# Designing a nanobody against flavin reductase

The binder covers a patch of an alphaproteobacterial flavin reductase formed by a short helix, the loop leading into it and a nearby strand, with further loops at the rim. It is a 121-residue nanobody (VHH) whose binding loops are called CDR1 to CDR3. All structures and outcomes here are computed predictions, untested by experiment.

Target sequence: MARQIDDARSFWGALGVRATGVAIITAKGESGPSGFLALSATHLAASPPTMTVSVSLTTSAYADIVSFGHFAINYLSKDALDVYERFTARDAPKGAERFTGLDYAAGETGAPVFAKTTGVLECKVEEIIERHGTALVLGTIVWAHDNEGAEPLIHFRGKLKD

Starting binder sequence: QVQLVESGGGLVQPGGSLRLSCAASGITSNRYLMGWYRQAPGKQRELVARSGRVIVVSYADSVKGRFTISRDNDKSTVYLQMNSLKPEDTAVYYCNILVYDSYVDGAKESWGQGTQVTVSS

Structure prediction before any mutation:
Amino acid sequence: MARQIDDARSFWGALGVRATGVAIITAKGESGPSGFLALSATHLAASPPTMTVSVSLTTSAYADIVSFGHFAINYLSKDALDVYERFTARDAPKGAERFTGLDYAAGETGAPVFAKTTGVLECKVEEIIERHGTALVLGTIVWAHDNEGAEPLIHFRGKLKD
Amino acid sequence: QVQLVESGGGLVQPGGSLRLSCAASGITSNRYLMGWYRQAPGKQRELVARSGRVIVVSYADSVKGRFTISRDNDKSTVYLQMNSLKPEDTAVYYCNILVYDSYVDGAKESWGQGTQVTVSS
Repeated sequence: MARQIDDARSFWGALGVRATGVAIITAKGESGPSGFLALSATHLAASPPTMTVSVSLTTSAYADIVSFGHFAINYLSKDALDVYERFTARDAPKGAERFTGLDYAAGETGAPVFAKTTGVLECKVEEIIERHGTALVLGTIVWAHDNEGAEPLIHFRGKLKD
Repeated sequence: QVQLVESGGGLVQPGGSLRLSCAASGITSNRYLMGWYRQAPGKQRELVARSGRVIVVSYADSVKGRFTISRDNDKSTVYLQMNSLKPEDTAVYYCNILVYDSYVDGAKESWGQGTQVTVSS
């Protein structure tokens, strides 16, 4: 049954029809590692190999992405609930402290790369388009990490799918 | 408290150039983005350009190729070089800063008083 979308709650409800791999977008900040959970990380084109991600201008990691000039897309594996909780829990630490005790290392660009992933795409920022208080960030893939055999963490209808 | 002081506005003929400058003081963090917005009479304020420390974030489509944003990070100053000015560029131009605090998620936004740019024959 079709319905009109007229507010943010109905928007997120309608978007729930999509199953999406959960990603953490990371950057190296001057104050330490930086990142946020994203459900918007997807490809734009293969030639050149280009990804997009939507970033709120108010998300603290945005300034770090802009200043660092790179970001990594960490597609979480099923065993990454510790990482997932750090980026979604209401009482979780903020900023660089969010990364304390999680299993990550610097990638080839210097972006934080999580071990508990199906893979990681390290991207160089090529263009940013600002709309509706949100930055659409275009990034060219410069390094790729593949953790073959890892099972993905999937978001569907507002929650994690078993 | 962050203060922003714009300069460089004025009256110019079509096809002319102006360079706007905005100096920031009172910044408590090295994590900030600076930019320019403009507001023509009867219109909403619109982003013209924004710059980070390393990259230019964006330009409005209407100014691409004519305007160039640049930053002097040592002076906490942002510039807008405006070439090939058109009557539709007439507006009050506002300096803008987004400052990211390590203790609060989100950005604190501050604005300058604005400087008038008028492009008229």

Numbering runs sequentially along each chain, without an antibody scheme. Each candidate is built on and compared with the baseline, the best design so far.

## 1. Arg31Lys + Arg50Phe + Tyr100Phe + Asp105Phe

The Arg31Lys + Arg50Phe + Tyr100Phe + Asp105Phe variant is predicted to bind the target worse. In the baseline, binder Arg31 and Arg50 form salt bridges with target Asp64 and Glu130, while binder Tyr100 and Asp105 hydrogen-bond to the target's Leu57 backbone and Ser60. Phenylalanine cannot make such bonds, but the candidate has no reliable placement and no single change can be blamed.

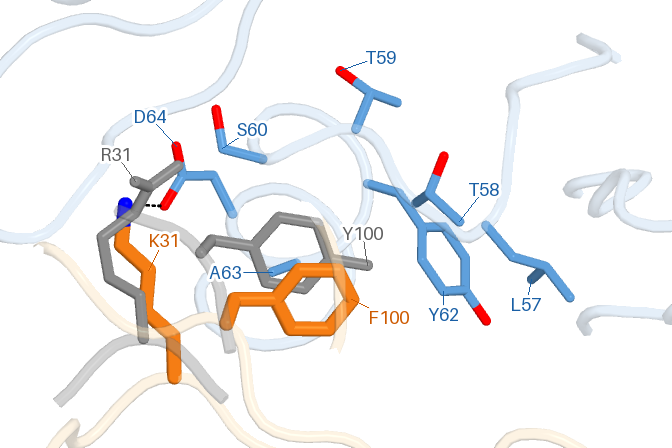
Tyr100Phe and Arg31Lys near target Leu57, Ser60 and Asp64, with old side chains gray, new ones orange and target residues blue. Each close-up shows one of several predicted models, with close polar atoms joined by dashes; the discussion ignores those that don't recur across predictions.

## 2. Arg50Ser

With Arg50Ser, interaction with the target is expected to be disfavored. The CDR2 arginine both lies against target Glu130 and pairs with its charge. Serine is short and neutral, which may be why no clear binding arrangement emerges.

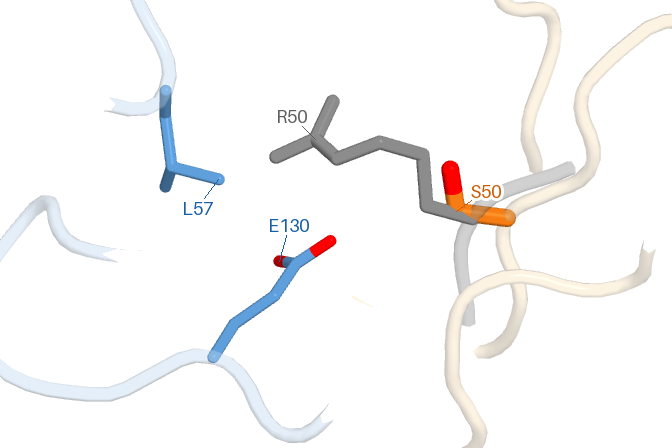
Arg50Ser beside target Leu57 and Glu130.

## 3. Arg31Tyr + Val54His

The binder with Arg31Tyr + Val54His is predicted to bind about as avidly as the baseline, which stays. In CDR1, Tyr31 trades arginine's salt bridge and its bond to the target's Ser60 backbone for hydrogen bonds to target Asp64 and packing against Ala63 and Asp64. Binder His54 loses valine's contact with target Ser67, and contacts from binder Asn30, Leu33 and Ile55 also lapse. Gains and losses may cancel.

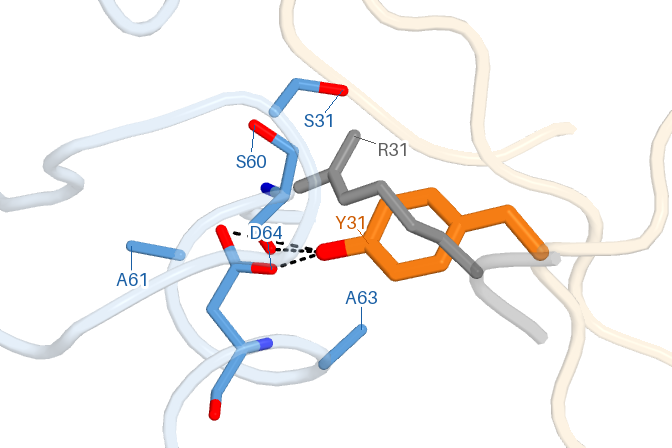
Arg31Tyr near target Ser60, Ala63 and Asp64.

## 4. Tyr100Trp

Tyr100Trp is computed to be unfavorable for binding. The CDR3 tyrosine rests against target Thr59, Ser60 and Ala63 and hydrogen-bonds to the Leu57 backbone. With tryptophan the binder's position becomes uncertain, perhaps because the larger ring fits poorly and lacks the hydroxyl.

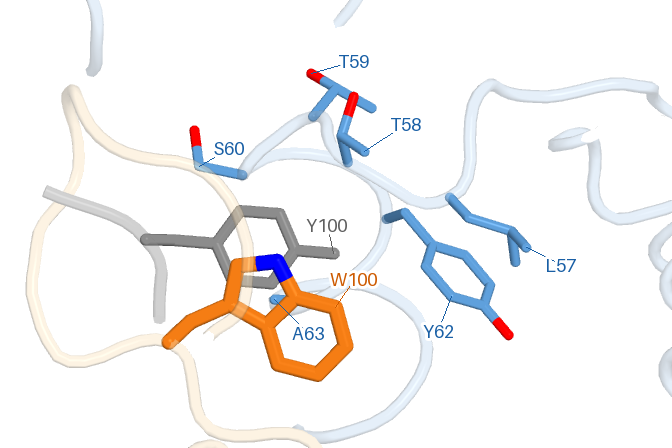
Tyr100Trp among target Leu57, Thr59, Ser60 and Ala63.

## 5. Ser58Thr + Ala107Val

Judged against the baseline, Ser58Thr + Ala107Val confers greatly improved predicted binding. Both original residues only graze the target. Binder Thr58, in CDR2, now hydrogen-bonds to the backbone of target Ile128 and packs against Glu130, while CDR3's Val107 meets the target's own Thr58. Binder Tyr100 loses its packing with target Ser60. The slightly larger, branched side chains plausibly fill gaps, though their contributions cannot be separated. Both are carried forward.

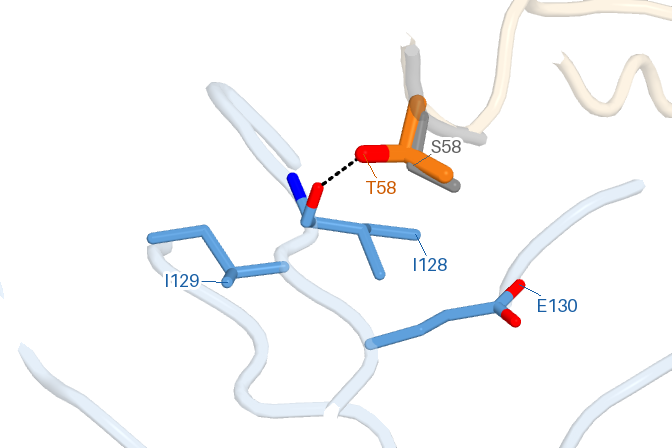
Ser58Thr alongside target Ile128, Ile129 and Glu130.

## 6. Val57Ile + Tyr103Arg

The Val57Ile + Tyr103Arg variant is modelled as binding the target worse. Binder Ile57 covers target Val66 and Ile128 just as valine does. In CDR3, Tyr103 skims target Lys94 and Gly95, and Arg103 only Lys94, while binder Tyr100 regains target Ser60. These contacts do not explain the decline.

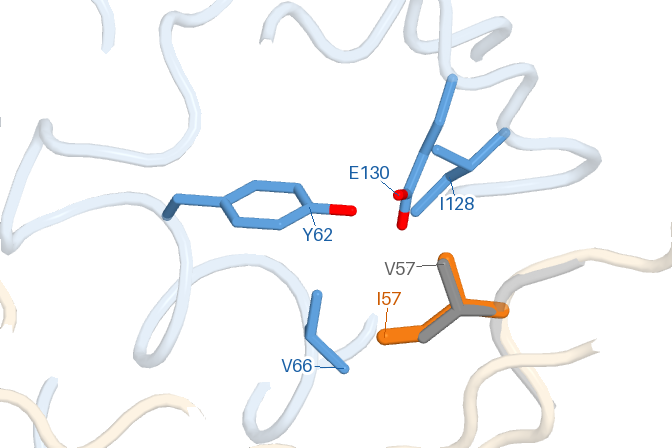
Val57Ile with target Tyr62, Val66, Ile128 and Glu130.

## 7. Tyr103Arg + Val104Thr

With Tyr103Arg + Val104Thr, predicted interaction with the target is essentially unaffected, and the baseline stands. Both positions remain peripheral, with the faint contact of binder residue 104 moving from target Ser60 to Lys94. Nearby, binder Tyr100 and Asp105 gain contacts with target Ser60, but binder Asp105 and Gly106 lose hydrogen bonds to the target backbone, possibly an even exchange.

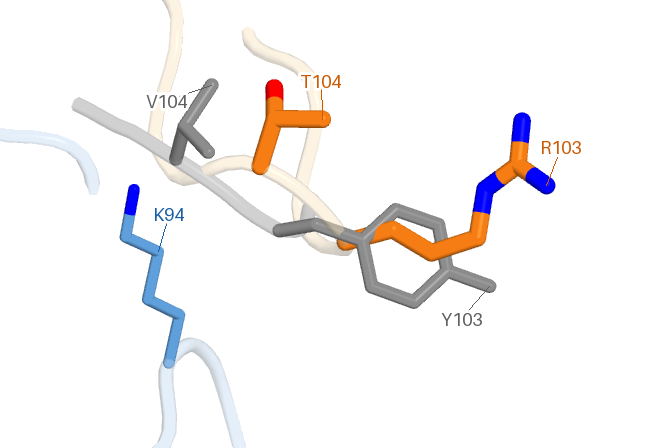
Tyr103Arg and Val104Thr near target Lys94.

## 8. Ser102Leu + Val107Trp

The binder with Ser102Leu + Val107Trp is expected to bind far less avidly than the baseline. Binder Ser102 only brushes target Ser31 and Gly95, whereas binder Val107 sits against target Thr58. The candidate cannot be placed with confidence, and either bulkier side chain might crowd CDR3 against the target.

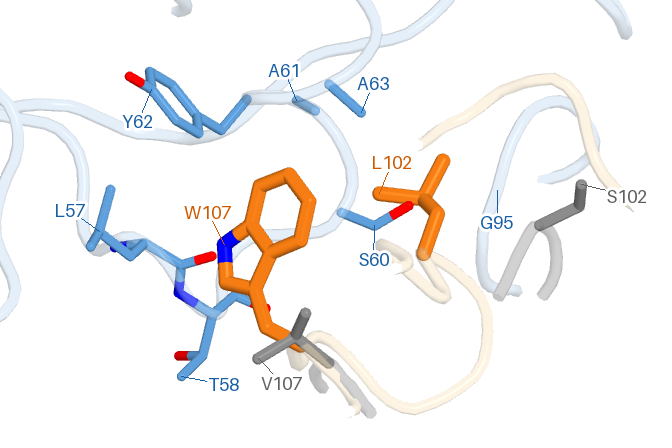
Val107Trp and Ser102Leu laid onto the earlier design's pose, near target Leu57, Thr58, Ser60 and Gly95.

## 9. Val54Lys + Tyr103Arg

Val54Lys + Tyr103Arg is predicted to be favorable for binding, and both changes join the baseline. Binder Lys54 touches target Ser67 more lightly than valine does, and binder Arg103 hardly reaches target Lys94. Binder Tyr100 recovers its packing with target Ser60, while binder Gly106 loses its backbone bond to target Thr58. Neither new charge forms a salt bridge, so the source of the gain is unclear.

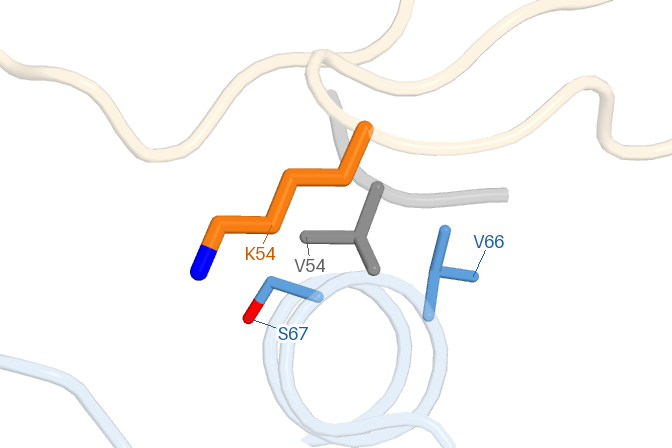
Val54Lys beside target Val66 and Ser67.

## 10. Thr58Ile + Asp105Asn

Relative to the baseline, Thr58Ile + Asp105Asn confers sharply diminished computed binding. Binder Ile58 leans on target Ile129, giving up threonine's bond to the Ile128 backbone and its packing with Glu130. Binder Asn105 loses aspartate's hydrogen bonds to target Ser60. Other losses include the salt bridge from framework Asp61 to target Arg131. Removing the hydroxyl, the charge or both probably unsettles the wider interface.

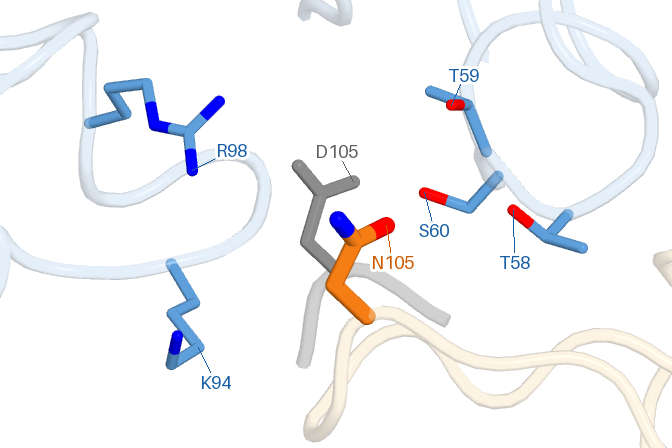
Asp105Asn among target Thr58, Ser60, Lys94 and Arg98.

## 11. Val104Thr

The Val104Thr variant is predicted to bind the target better and becomes the baseline. Valine grazes target Ser60 and Lys94, and threonine only Lys94, so the benefit seems indirect. Binder Arg31 gains a hydrogen bond to target Ser60, and binder Asp105 settles against target Ser60 and Lys94, although its bond to the Ser60 backbone lapses, as does binder Tyr100's packing with target Thr59. The same change was part of neutral candidate 7, suggesting that context matters.

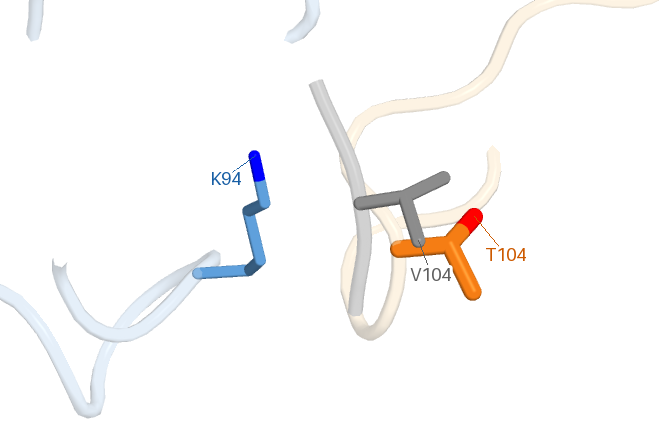
Val104Thr next to target Lys94.

## 12. Arg50Asn

With Arg50Asn, interaction with the target is expected to be strongly disfavored. No dependable complex emerges. Like serine, asparagine lacks the reach and charge with which arginine engages target Glu130, strengthening the inference that this pairing anchors the binder.

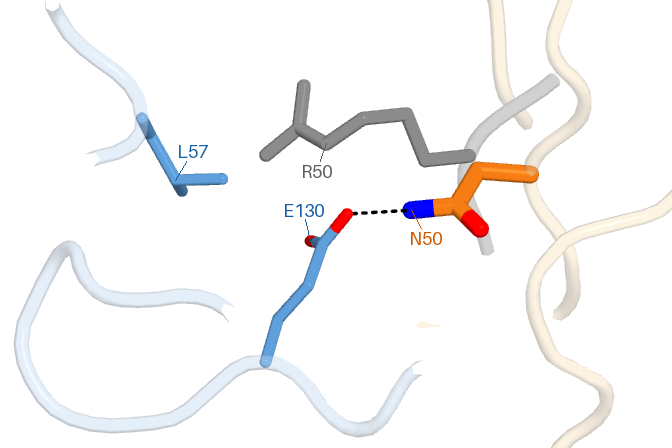
Arg50Asn near target Leu57 and Glu130.

## 13. Asn30Tyr + Arg50Tyr + Val57Met + Ser102Ala

The binder with Asn30Tyr + Arg50Tyr + Val57Met + Ser102Ala is predicted to bind far less avidly than the baseline. Binder Asn30 and Ser102 make only glancing contacts, while binder Val57 lies against target Val66 and Ile128. Where the replacements sit is uncertain. Losing Arg50's salt bridge to target Glu130 could suffice, though the other changes may contribute.

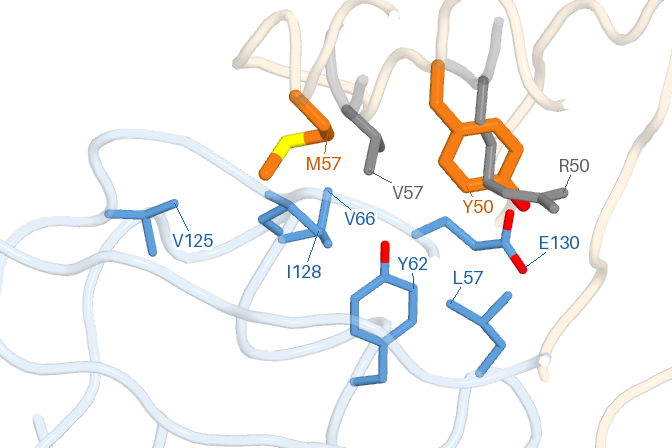
Val57Met and Arg50Tyr with target Tyr62, Val66, Ile128 and Glu130.

## 14. Thr28Ser + Ile55Asn + Val57Ile + Gly106Asp

Thr28Ser + Ile55Asn + Val57Ile + Gly106Asp is computed to be favorable for binding, and all four are kept. Binder positions 28 and 106 have no lasting target contact before or after. Binder Asn55 largely releases target Val66, while binder Ile57 keeps valine's contacts with target Val66 and Ile128. The gain may arise elsewhere: binder Asn30 and Asp105 gain hydrogen bonds to target Glu30 and Ser60, and binder Leu98 meets target Leu57, although binder Leu33 leaves target Val66. No single change can take the credit.

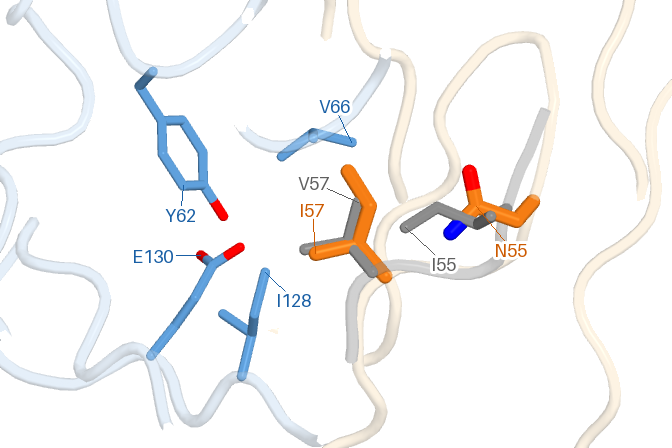
Val57Ile and Ile55Asn near target Tyr62, Val66 and Ile128.

## 15. Tyr100Ile + Asp101Tyr

Compared with the baseline, Tyr100Ile + Asp101Tyr confers greatly diminished predicted binding. Binder Ile100 retains only target Ala63, losing tyrosine's packing with Ser60 and its bond to the Leu57 backbone. Binder Tyr101 makes no persistent contact, where aspartate brushes target Ser60. Binder Asn30 and Arg31 also lose hydrogen bonds, and new contacts from binder Lys64 and Val107 apparently do not compensate. Together with candidate 4, this points to the loss of Tyr100 as the likelier cause.

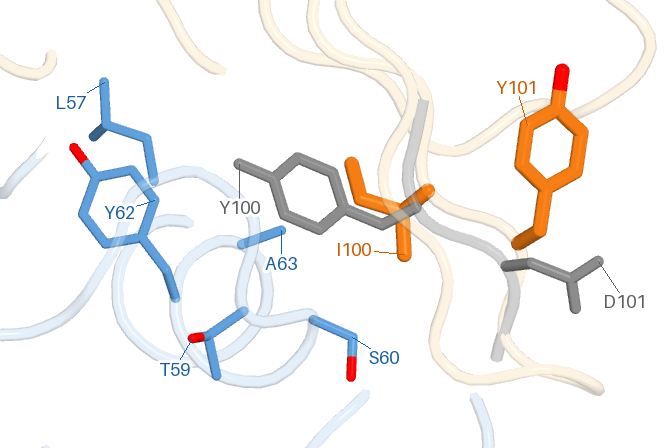
Tyr100Ile and Asp101Tyr near target Leu57, Ser60 and Ala63.

## The resulting design

Candidate 14 is the best overall, with far better predicted binding than the start. It carries Thr28Ser + Val54Lys + Ile55Asn + Val57Ile + Ser58Thr + Tyr103Arg + Val104Thr + Gly106Asp + Ala107Val.

Final binder sequence: QVQLVESGGGLVQPGGSLRLSCAASGISSNRYLMGWYRQAPGKQRELVARSGRKNVITYADSVKGRFTISRDNDKSTVYLQMNSLKPEDTAVYYCNILVYDSRTDDVKESWGQGTQVTVSS

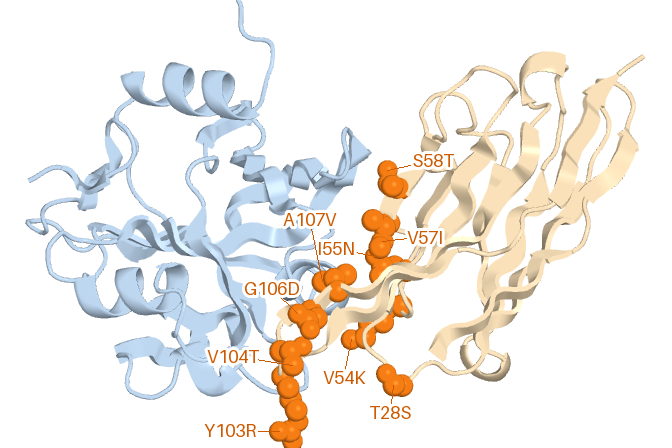
The whole final complex, with the target pale blue, the binder pale orange and side chains that differ from the start as orange spheres.

## What this target wants from a binder

Along the target strand, the predictions favor a long, positive arginine at binder position 50 for target Glu130, threonine at 58 for the target's Ile128 backbone, and a branched hydrophobic residue at 57 for target Val66 and Ile128. Framework Leu47 and Asp61 add contacts with target Glu130 and Arg131.

Around the helix, they favor tyrosine at binder position 100 for the target's Leu57 backbone, aspartate at 105 for target Ser60 and Arg98, and a compact valine at 107 for target Thr58. Binder position 31 suits a hydrogen-bonding partner for target Asp64, either arginine or possibly tyrosine. Threonine at 104 helps despite little direct contact.

The predictions argue most clearly against replacing binder Arg50 or Tyr100. On the weaker evidence of paired changes, they also discourage bulk at 102 and 107, and removing the hydroxyl at 58 along with the charge at 105.